Researcher: The target is a Streptomyces killer toxin-like beta/gamma crystallin domain-containing protein from Streptosporangiaceae, or possibly one domain of it.

Target sequence: MRKIHKLAVVSGAISALLLGAAPPAMAASSSCSIPLFWTTCTTGTVAANSGSHDLMVIATNCPGPLGGTTLGIKLQDVGTGQYFWHSTVPYGYARYVRVSGLYGSYKLRLDGEPTRYGQLTTNVGGWTPGLRAC

Starting design, an 89-residue helical minibinder: LDAEELELVRVFYRLLREFRRENGEGDDDETRERFYSYALARLSDKQIRAFIRVVRKYAELGLNANGEIPPALLAAMRKHADRLRRLAQ

Co-folded model of the target and the binder:
């Protein structure tokens, strides 16, 4: 019984290591768009990358049916409820930001005009950070 | 949007500021529906006609946002359906 138990523990550890080496193609992401006649949207919860402790923030303030104001964006730490990171996106642009030092789960909130889009994703390597014209 | 439609949009955001002053800064679907119903109840017939045009244009332009009218807005519009049908000409 002890030898079988020890072998099962070792086999379980090997199986866990193999599962942990699964392809990294499974990125988590969440997005939102500001609805008509409203001013905000908030993404669902995304856990930061466990190894690199980062997320990519994507936010677009491209021309829409209304005039152009600056888009506000901020991250909320779900565990504390605190908004700890703030940025903006000028009218006519999209902003891509890798945010590091993240050890929990987060939501992205947009404050702006209808149709503006935000995404929070673990796929940091899929995007080049920067500010780009729409 | 034409000038009348832009003025309707400004009226909505004025009403949103008033609504938030009275009801707080809630951001859930129930709060959004309550705001839309609050706003629709306070529009003149002329403003309702402009609202209908804006919603139609929003649905037509929605290629960048799935093209769907928000569910909270639809729910509020159902509560005002008789007036909206009458003024939709």
């Amino acid at each position: 019984m002890r030898k079988i138990h020890k072998l099962a523990v070792v086999s379980g550890a090997i199986s866990a290591l193999l599962l942990g080496a699964a392809p990294p193609a499974m990125a988590a992401s969440s997005s939102c768009s500001i609805p008509l006649f409203w001013t905000t949207c908030t993404t669902g919860t995304v856990a930061a990358n466990s190894g690199s402790h980062d997320l990519m923030v994507i936010a677009t303030n491209c021309p829409g049916p209304l005039g152009g104001t600056t888009l506000g964006i901020k991250l909320q730490d779900v565990g504390t409820g605190q908004y700890f990171w703030h940025s903006t996106v000028p009218y006519g642009y999209a902003r891509y930001v890798r945010v590091s030092g993240l050890y929990g789960s987060y939501k992205l909130r947009l404050d702006g005009e209808p149709t503006r889009y935000g995404q929070l994703t673990t796929n940091v390597g899929g995007w080049t950070p920067g500010l780009r014209a729409c | 949007l034409d000038a009348e439609e832009l003025e309707l949009v400004r009226v909505f955001y004025r009403l949103l500021r008033e609504f938030r002053r009275e009801n707080g800064e809630g951001d859930d679907d129930e709060t959004r529906e309550r705001f839309y119903s609050y706003a629709l109840a306070r529009l003149s017939d002329k403003q309702i006609r402009a609202f209908i045009r804006v919603v139609r244009k929003y649905a037509e332009l929605g290629l960048n946002a799935n093209g769907e009218i928000p569910p909270a807005l639809l729910a509020a519009m159902r509560k005002h359906a008789d007036r909206l049908r009458r003024l939709a000409q």

What does the site look like?

Modeller: The target presents a greasy loop, Pro35, Leu36, Phe37 and Trp38, followed by polar Thr39, Thr40 and Thr42. Its Pro65, Leu66, Arg109, Glu113, Pro114 and Thr115 also line the site. All structures and binding outcomes here are computed predictions, not measurements.

Researcher: What happens with the binder swaps F35W in helix 2 and Y58L in helix 3?

Modeller: Predicted binding is weaker than for the starting design. Trp35 still touches target Trp38 and adds a hydrogen bond to the target backbone, but Leu58 loses the tyrosine's packing against target Leu36 and Thr115. That loss may outweigh the new bond.

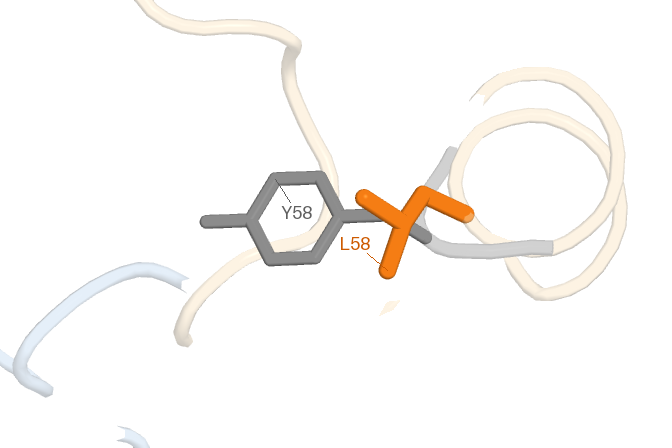
Y58L, with the old binder laid onto the new pose and no target residue near enough to draw; close-ups show old side chains gray, new ones orange and target residues blue. These views use one predicted model apiece and draw its polar contacts as dashes; the text follows the consensus of the predictions, so the two can differ.

Researcher: And L1D at the N-terminus, with Y13I in helix 1?

Modeller: This mutant is also predicted to bind more weakly. Tyr13 lies against target Phe37, Trp38, Thr39 and Pro114 and hydrogen-bonds to the Trp38 backbone; isoleucine keeps none of that. Asp1 also lets go of target Pro65, so either swap could be responsible.

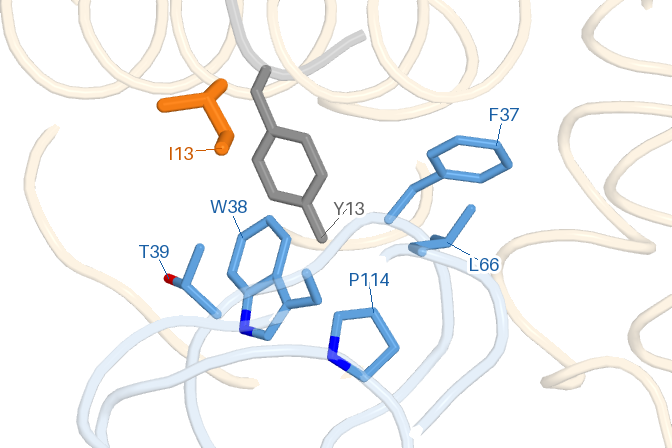
Y13I beside target Phe37, Trp38, Thr39 and Pro114.

Researcher: What about L16M in helix 1 and L61Y in helix 3?

Modeller: Predicted binding is much weaker. Met16 keeps the leucine's contact with target Trp38 and adds Thr39, while Tyr61 only grazes target Thr115. Binder Tyr13 slips off target Phe37, but the contacts don't explain so large a drop.

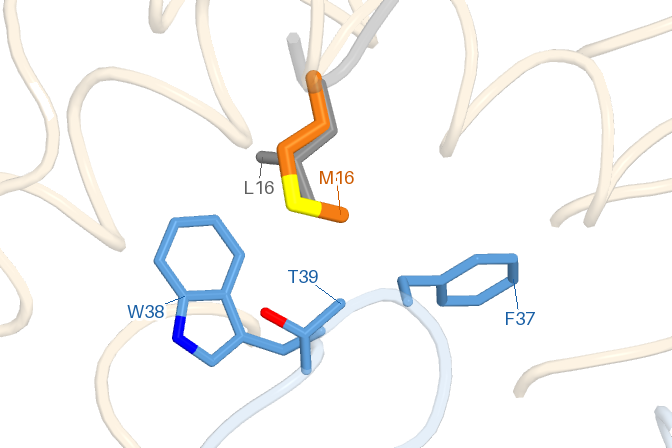
L16M beside target Phe37, Trp38 and Thr39.

Researcher: How does Y13K fare with the loop swap N64F?

Modeller: Predicted binding is stronger, making this the best design so far, and both swaps carry forward. Lys13 trades the tyrosine's contacts for a salt bridge with target Glu113. Phe64 settles against target Leu36, where asparagine had no steady contact. Pairing opposite charges and covering a greasy side chain could both help.

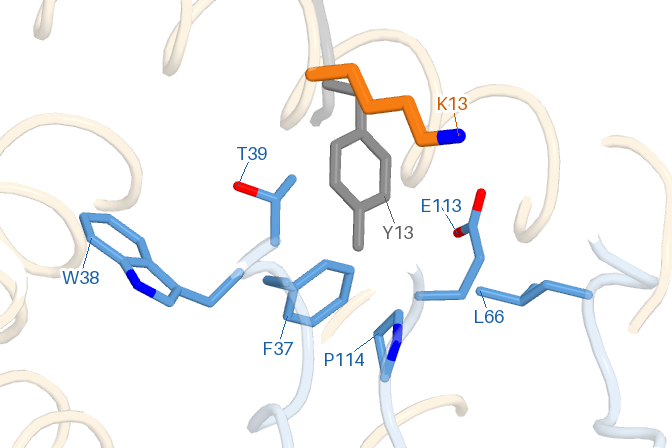
Y13K beside target Phe37, Trp38, Glu113 and Pro114.

Researcher: On that background, what do L16Q and, in helix 2, R32E do?

Modeller: They make predicted binding much weaker. Gln16 stays against target Trp38 and hydrogen-bonds to Thr39. Glu32 keeps target Pro35 but loses the arginine's packing on Trp38 and its bond to the Thr40 backbone. Binder Asp27 also loses its bonds to target Trp38 and Thr40, perhaps unsettled by another negative charge nearby.

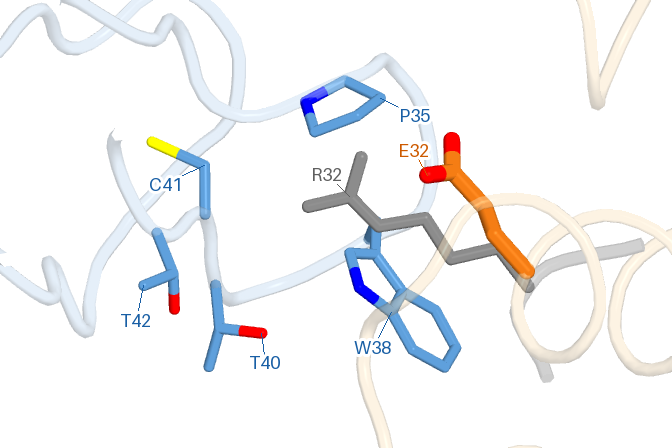
R32E beside target Pro35, Trp38 and Thr40.

Researcher: And L6W in helix 1 with L73I in helix 4?

Modeller: Predicted binding is about the same, so neither is kept. Trp6 rests on target Leu66, which leucine only brushed, but binder Val9 loses that contact, possibly cancelling the gain. Position 73 skims target Leu36 either way.

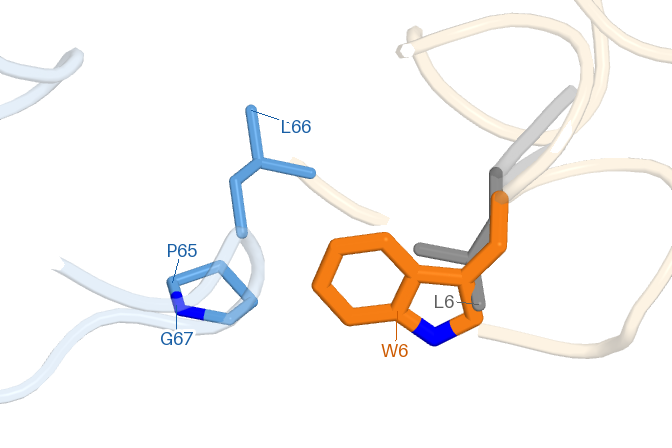
L6W beside target Pro65, Leu66 and Gly67.

Researcher: What about L6I and K13I?

Modeller: Weaker binding is predicted. Ile6 touches target Pro65 and Ile13 touches target Pro114, but the salt bridge to Glu113 is gone, as is binder Asp27's bond to target Thr42. The new greasy contacts apparently don't repay the polar ones.

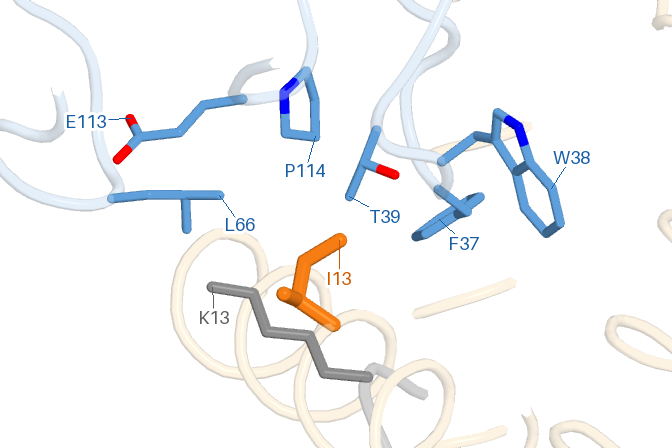
K13I beside target Glu113 and Pro114.

Researcher: How about the loop swaps D27E and L63F?

Modeller: Predicted binding weakens. Asp27 fits closely against target Thr40, Cys41 and Arg109, hydrogen-bonding to Trp38, Thr40 and Thr42. The longer glutamate keeps bonds to the threonines and forms a salt bridge with Arg109, but loses the close packing and the bonds to Trp38 and the Thr42 backbone. Phe63 touches target Pro65 as leucine did, so length at 27 may matter more than an extra ion pair.

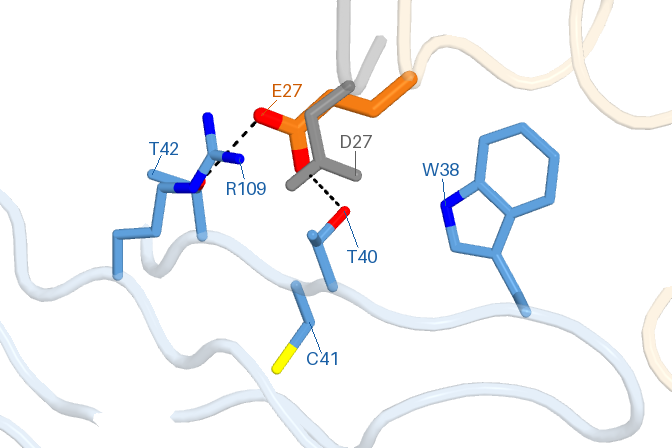
D27E beside target Trp38, Thr40, Thr42 and Arg109.

Researcher: And L1Q with L6F?

Modeller: Predicted binding is essentially unchanged, and the best design so far stands. Gln1 releases target Leu66 while Phe6 moves onto it, which looks like an even exchange.

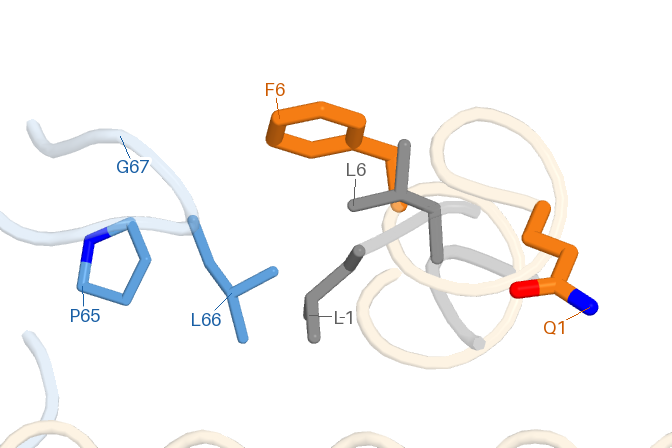
L6F and L1Q with target Pro65, Leu66 and Gly67.

Researcher: What if L6W is paired with F35L?

Modeller: That mutant has weaker predicted binding. Trp6 again displaces Val9 from target Leu66. Leu35 still touches target Trp38, but binder Asp27 loses its bond to that tryptophan and binder Tyr36 comes off target Phe37. Since L6W appeared in a neutral pair, losing the ring at 35 is the likelier cause.

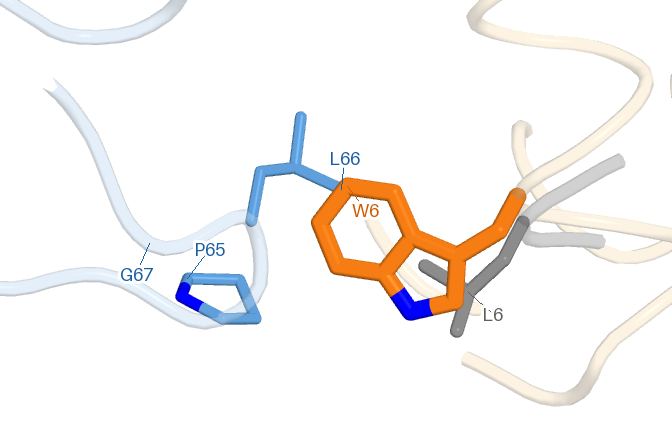
L6W next to target Pro65, Leu66 and Gly67.

Researcher: And L1Q with Y58L?

Modeller: Predicted binding is far weaker. Here Tyr58 spans target Leu36, Pro65 and Thr115, whereas leucine reaches only Leu36. Gln1 leaves target Leu66, but that swap was tolerated alongside L6F. Both Y58L mutants fare worse, suggesting this space needs a broad ring.

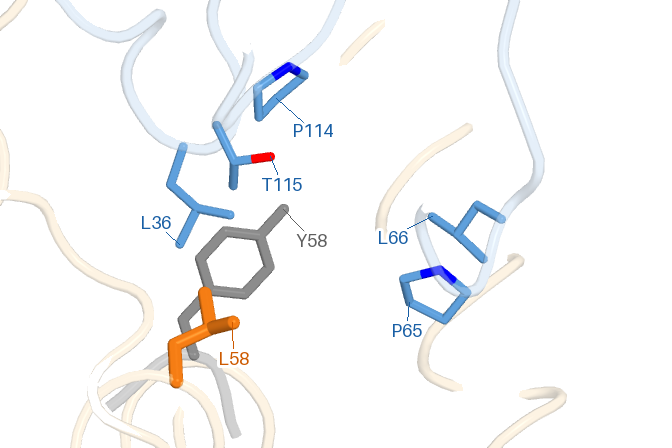
Y58L beside target Leu36, Pro65 and Thr115.

Researcher: What do L8I in helix 1 and Y36A in helix 2 do?

Modeller: They weaken predicted binding sharply. Leu8 and Tyr36 both help enclose target Phe37, and the tyrosine hydrogen-bonds to the backbone of target Leu36. Neither replacement keeps a steady contact, probably leaving Phe37 in a looser pocket even though binder Leu73 now reaches it.

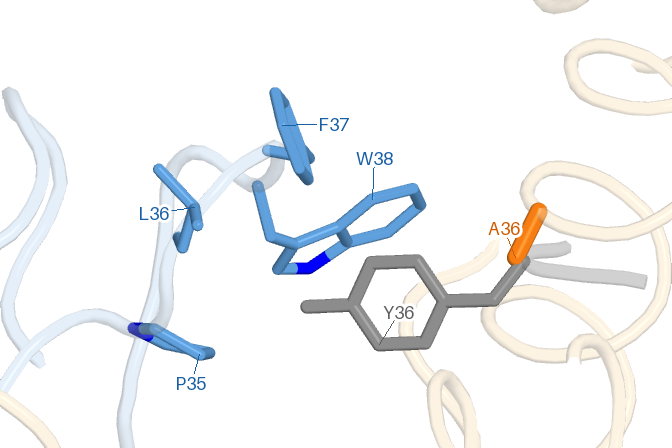
Y36A beside target Leu36 and Phe37.

Researcher: How about K13P with F51V in helix 3?

Modeller: The prediction is weaker binding. Pro13 gives up the salt bridge to target Glu113, and proline tends to distort a helix. Val51 still meets target Phe37, though with less surface than phenylalanine offers. Either could contribute.

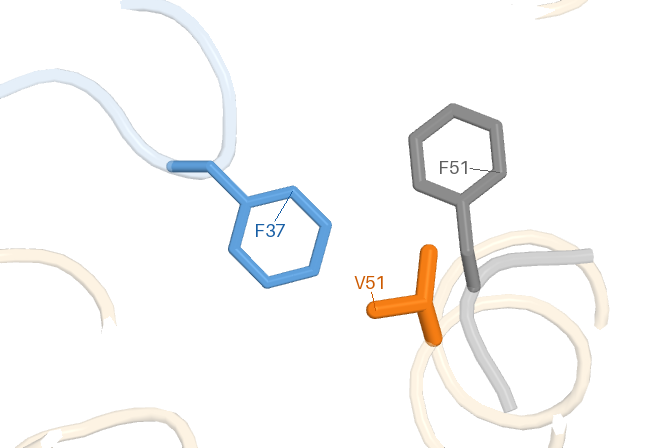
F51V beside target Phe37.

Researcher: And R20T in helix 1 with F64I?

Modeller: Predicted binding is weaker here too. Threonine seems too short to keep Arg20's hydrogen bond to target Thr39. Ile64 stays on target Leu36, but binder Val54 loses it, so both polar and greasy contacts suffer.

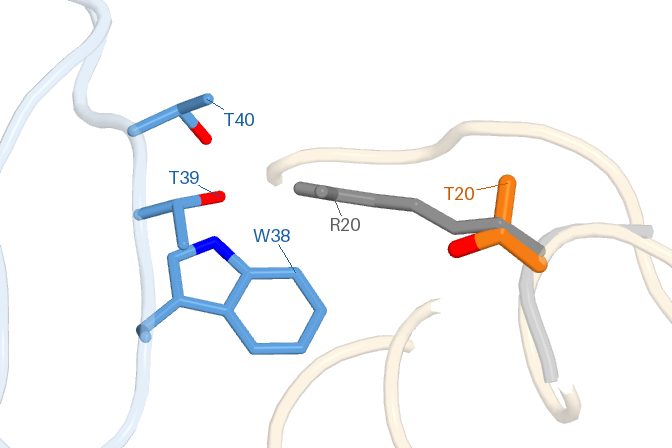
R20T beside target Trp38, Thr39 and Thr40.

Researcher: What about the loop swap G26Q with Y36F?

Modeller: Much weaker binding is predicted. Phe36 stays on target Phe37 and adds Trp38, but without a hydroxyl it cannot bond to the backbone of target Leu36. Both mutants that remove this bond fare much worse, suggesting it matters. Position 26 only grazes target Trp38 either way, though replacing glycine could strain the binder's loop.

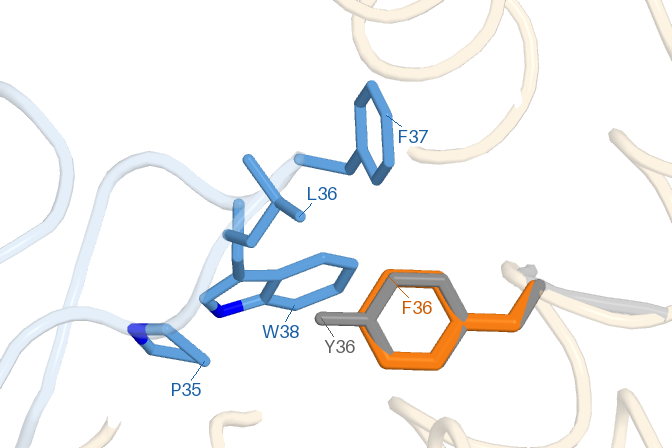
Y36F beside target Leu36, Phe37 and Trp38.

Researcher: And F12L in helix 1 with D27L?

Modeller: Predicted binding becomes far weaker. Leu27 resembles aspartate in shape but its side chain cannot hydrogen-bond, so the links to target Trp38, Thr40 and Thr42 vanish, leaving only packing against Arg109. Leu12 still touches target Phe37, which makes the lost polar network the likelier cause.

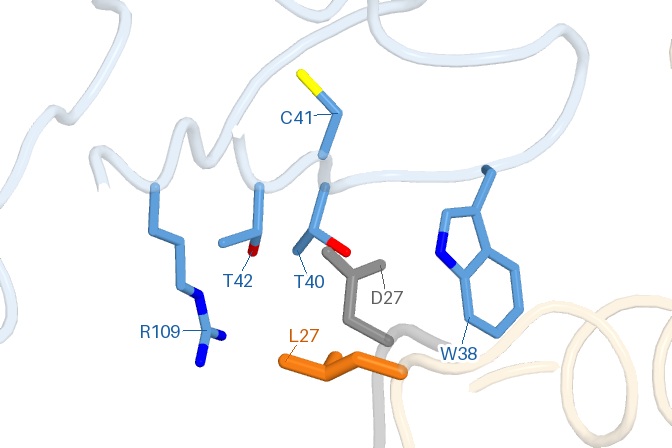
D27L beside target Trp38, Thr40, Thr42 and Arg109.

Researcher: How does K13R do with the loop swap A65I?

Modeller: It has weaker predicted binding. Arg13 preserves the salt bridge to target Glu113, and Ile65 presses against target Ser33, which alanine only brushed. The contacts offer no explanation for the decline.

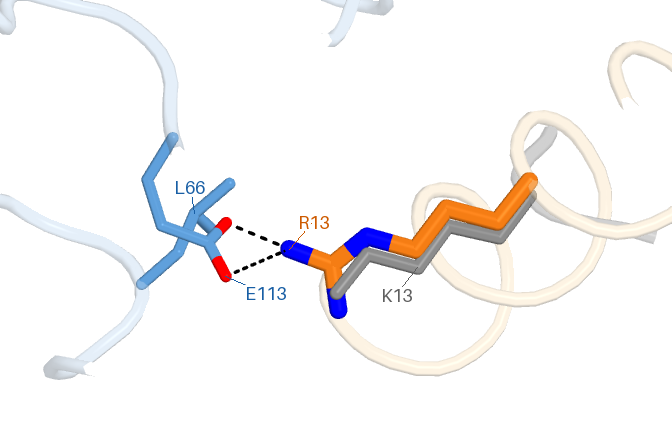
K13R beside target Leu66 and Glu113.

Researcher: What about R32Y with F35L?

Modeller: Predicted binding is much weaker, and the pose is too uncertain to read contacts from. Arg32 and Phe35 both lie against target Trp38 beforehand, so changing them together may undermine its seat.

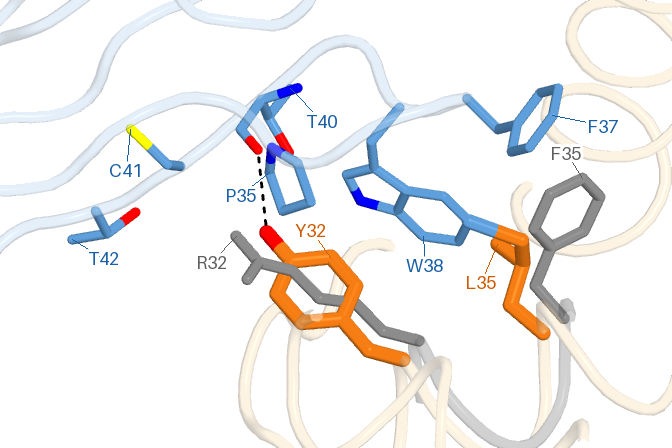
R32Y and F35L with target Pro35, Trp38 and Thr40.

Researcher: And the loop swap E25D with Y58F?

Modeller: Predicted binding is stronger, and both swaps are kept. Asp25 retains the glutamate's backbone hydrogen bond to target Arg109, and binder Asp27 gains one to the backbone of target Cys41. Phe58 keeps target Leu36 and Pro65 and exchanges Thr115 for Pro114. A plain ring plausibly suits these nonpolar neighbours, although the swaps' effects can't be separated.

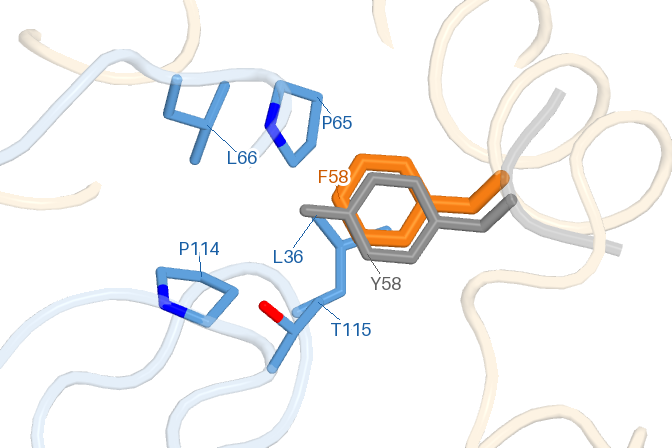
Y58F beside target Leu36, Pro65, Pro114 and Thr115.

Researcher: Which design is best overall?

Modeller: That last mutant, carrying Y13K, E25D, Y58F and N64F. Its modelled interface is confident, and its predicted binding is far stronger than the starting design's.

Final sequence: LDAEELELVRVFKRLLREFRRENGDGDDDETRERFYSYALARLSDKQIRAFIRVVRKFAELGLFANGEIPPALLAAMRKHADRLRRLAQ

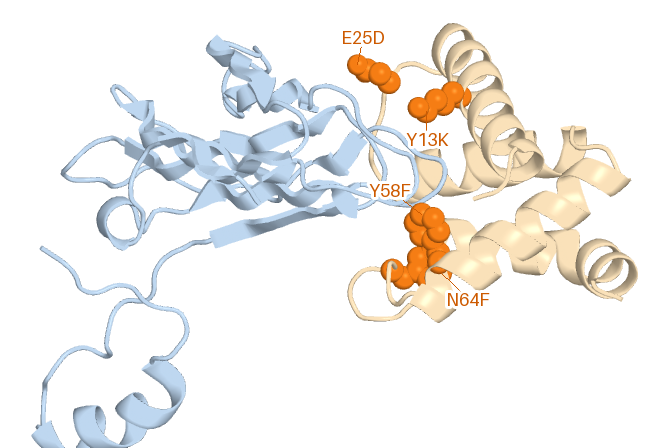
The final complex, with the target pale blue, the binder pale orange and side chains that differ from the start as orange spheres.

Researcher: So what does this target want from a binder?

Modeller: The predictions favor a hydrophobic pocket around its greasy loop, edged with well-placed polar groups. Binder Leu8, Phe12, Tyr36, Phe51 and Val54 enclose target Phe37, while binder Leu16, Arg32 and Phe35 hold target Trp38. Phenylalanines at binder positions 58 and 64 cover target Leu36.

Among polar groups, they favor tyrosine at binder position 36 for the target's Leu36 backbone, a short aspartate at 27 for its Trp38, Thr40 and Thr42, arginines at 20 and 32 for its Thr39 and Thr40, and lysine at 13 for its Glu113. The backbone of binder Asp25 holds target Arg109.

They disfavor shrinking the pocket's aromatic side chains, removing the hydroxyl at 36, making 27 longer or greasy, and replacing Arg32. Extra bulk at position 6 brings no predicted gain. Because the swaps come in pairs, each single-position preference remains an inference.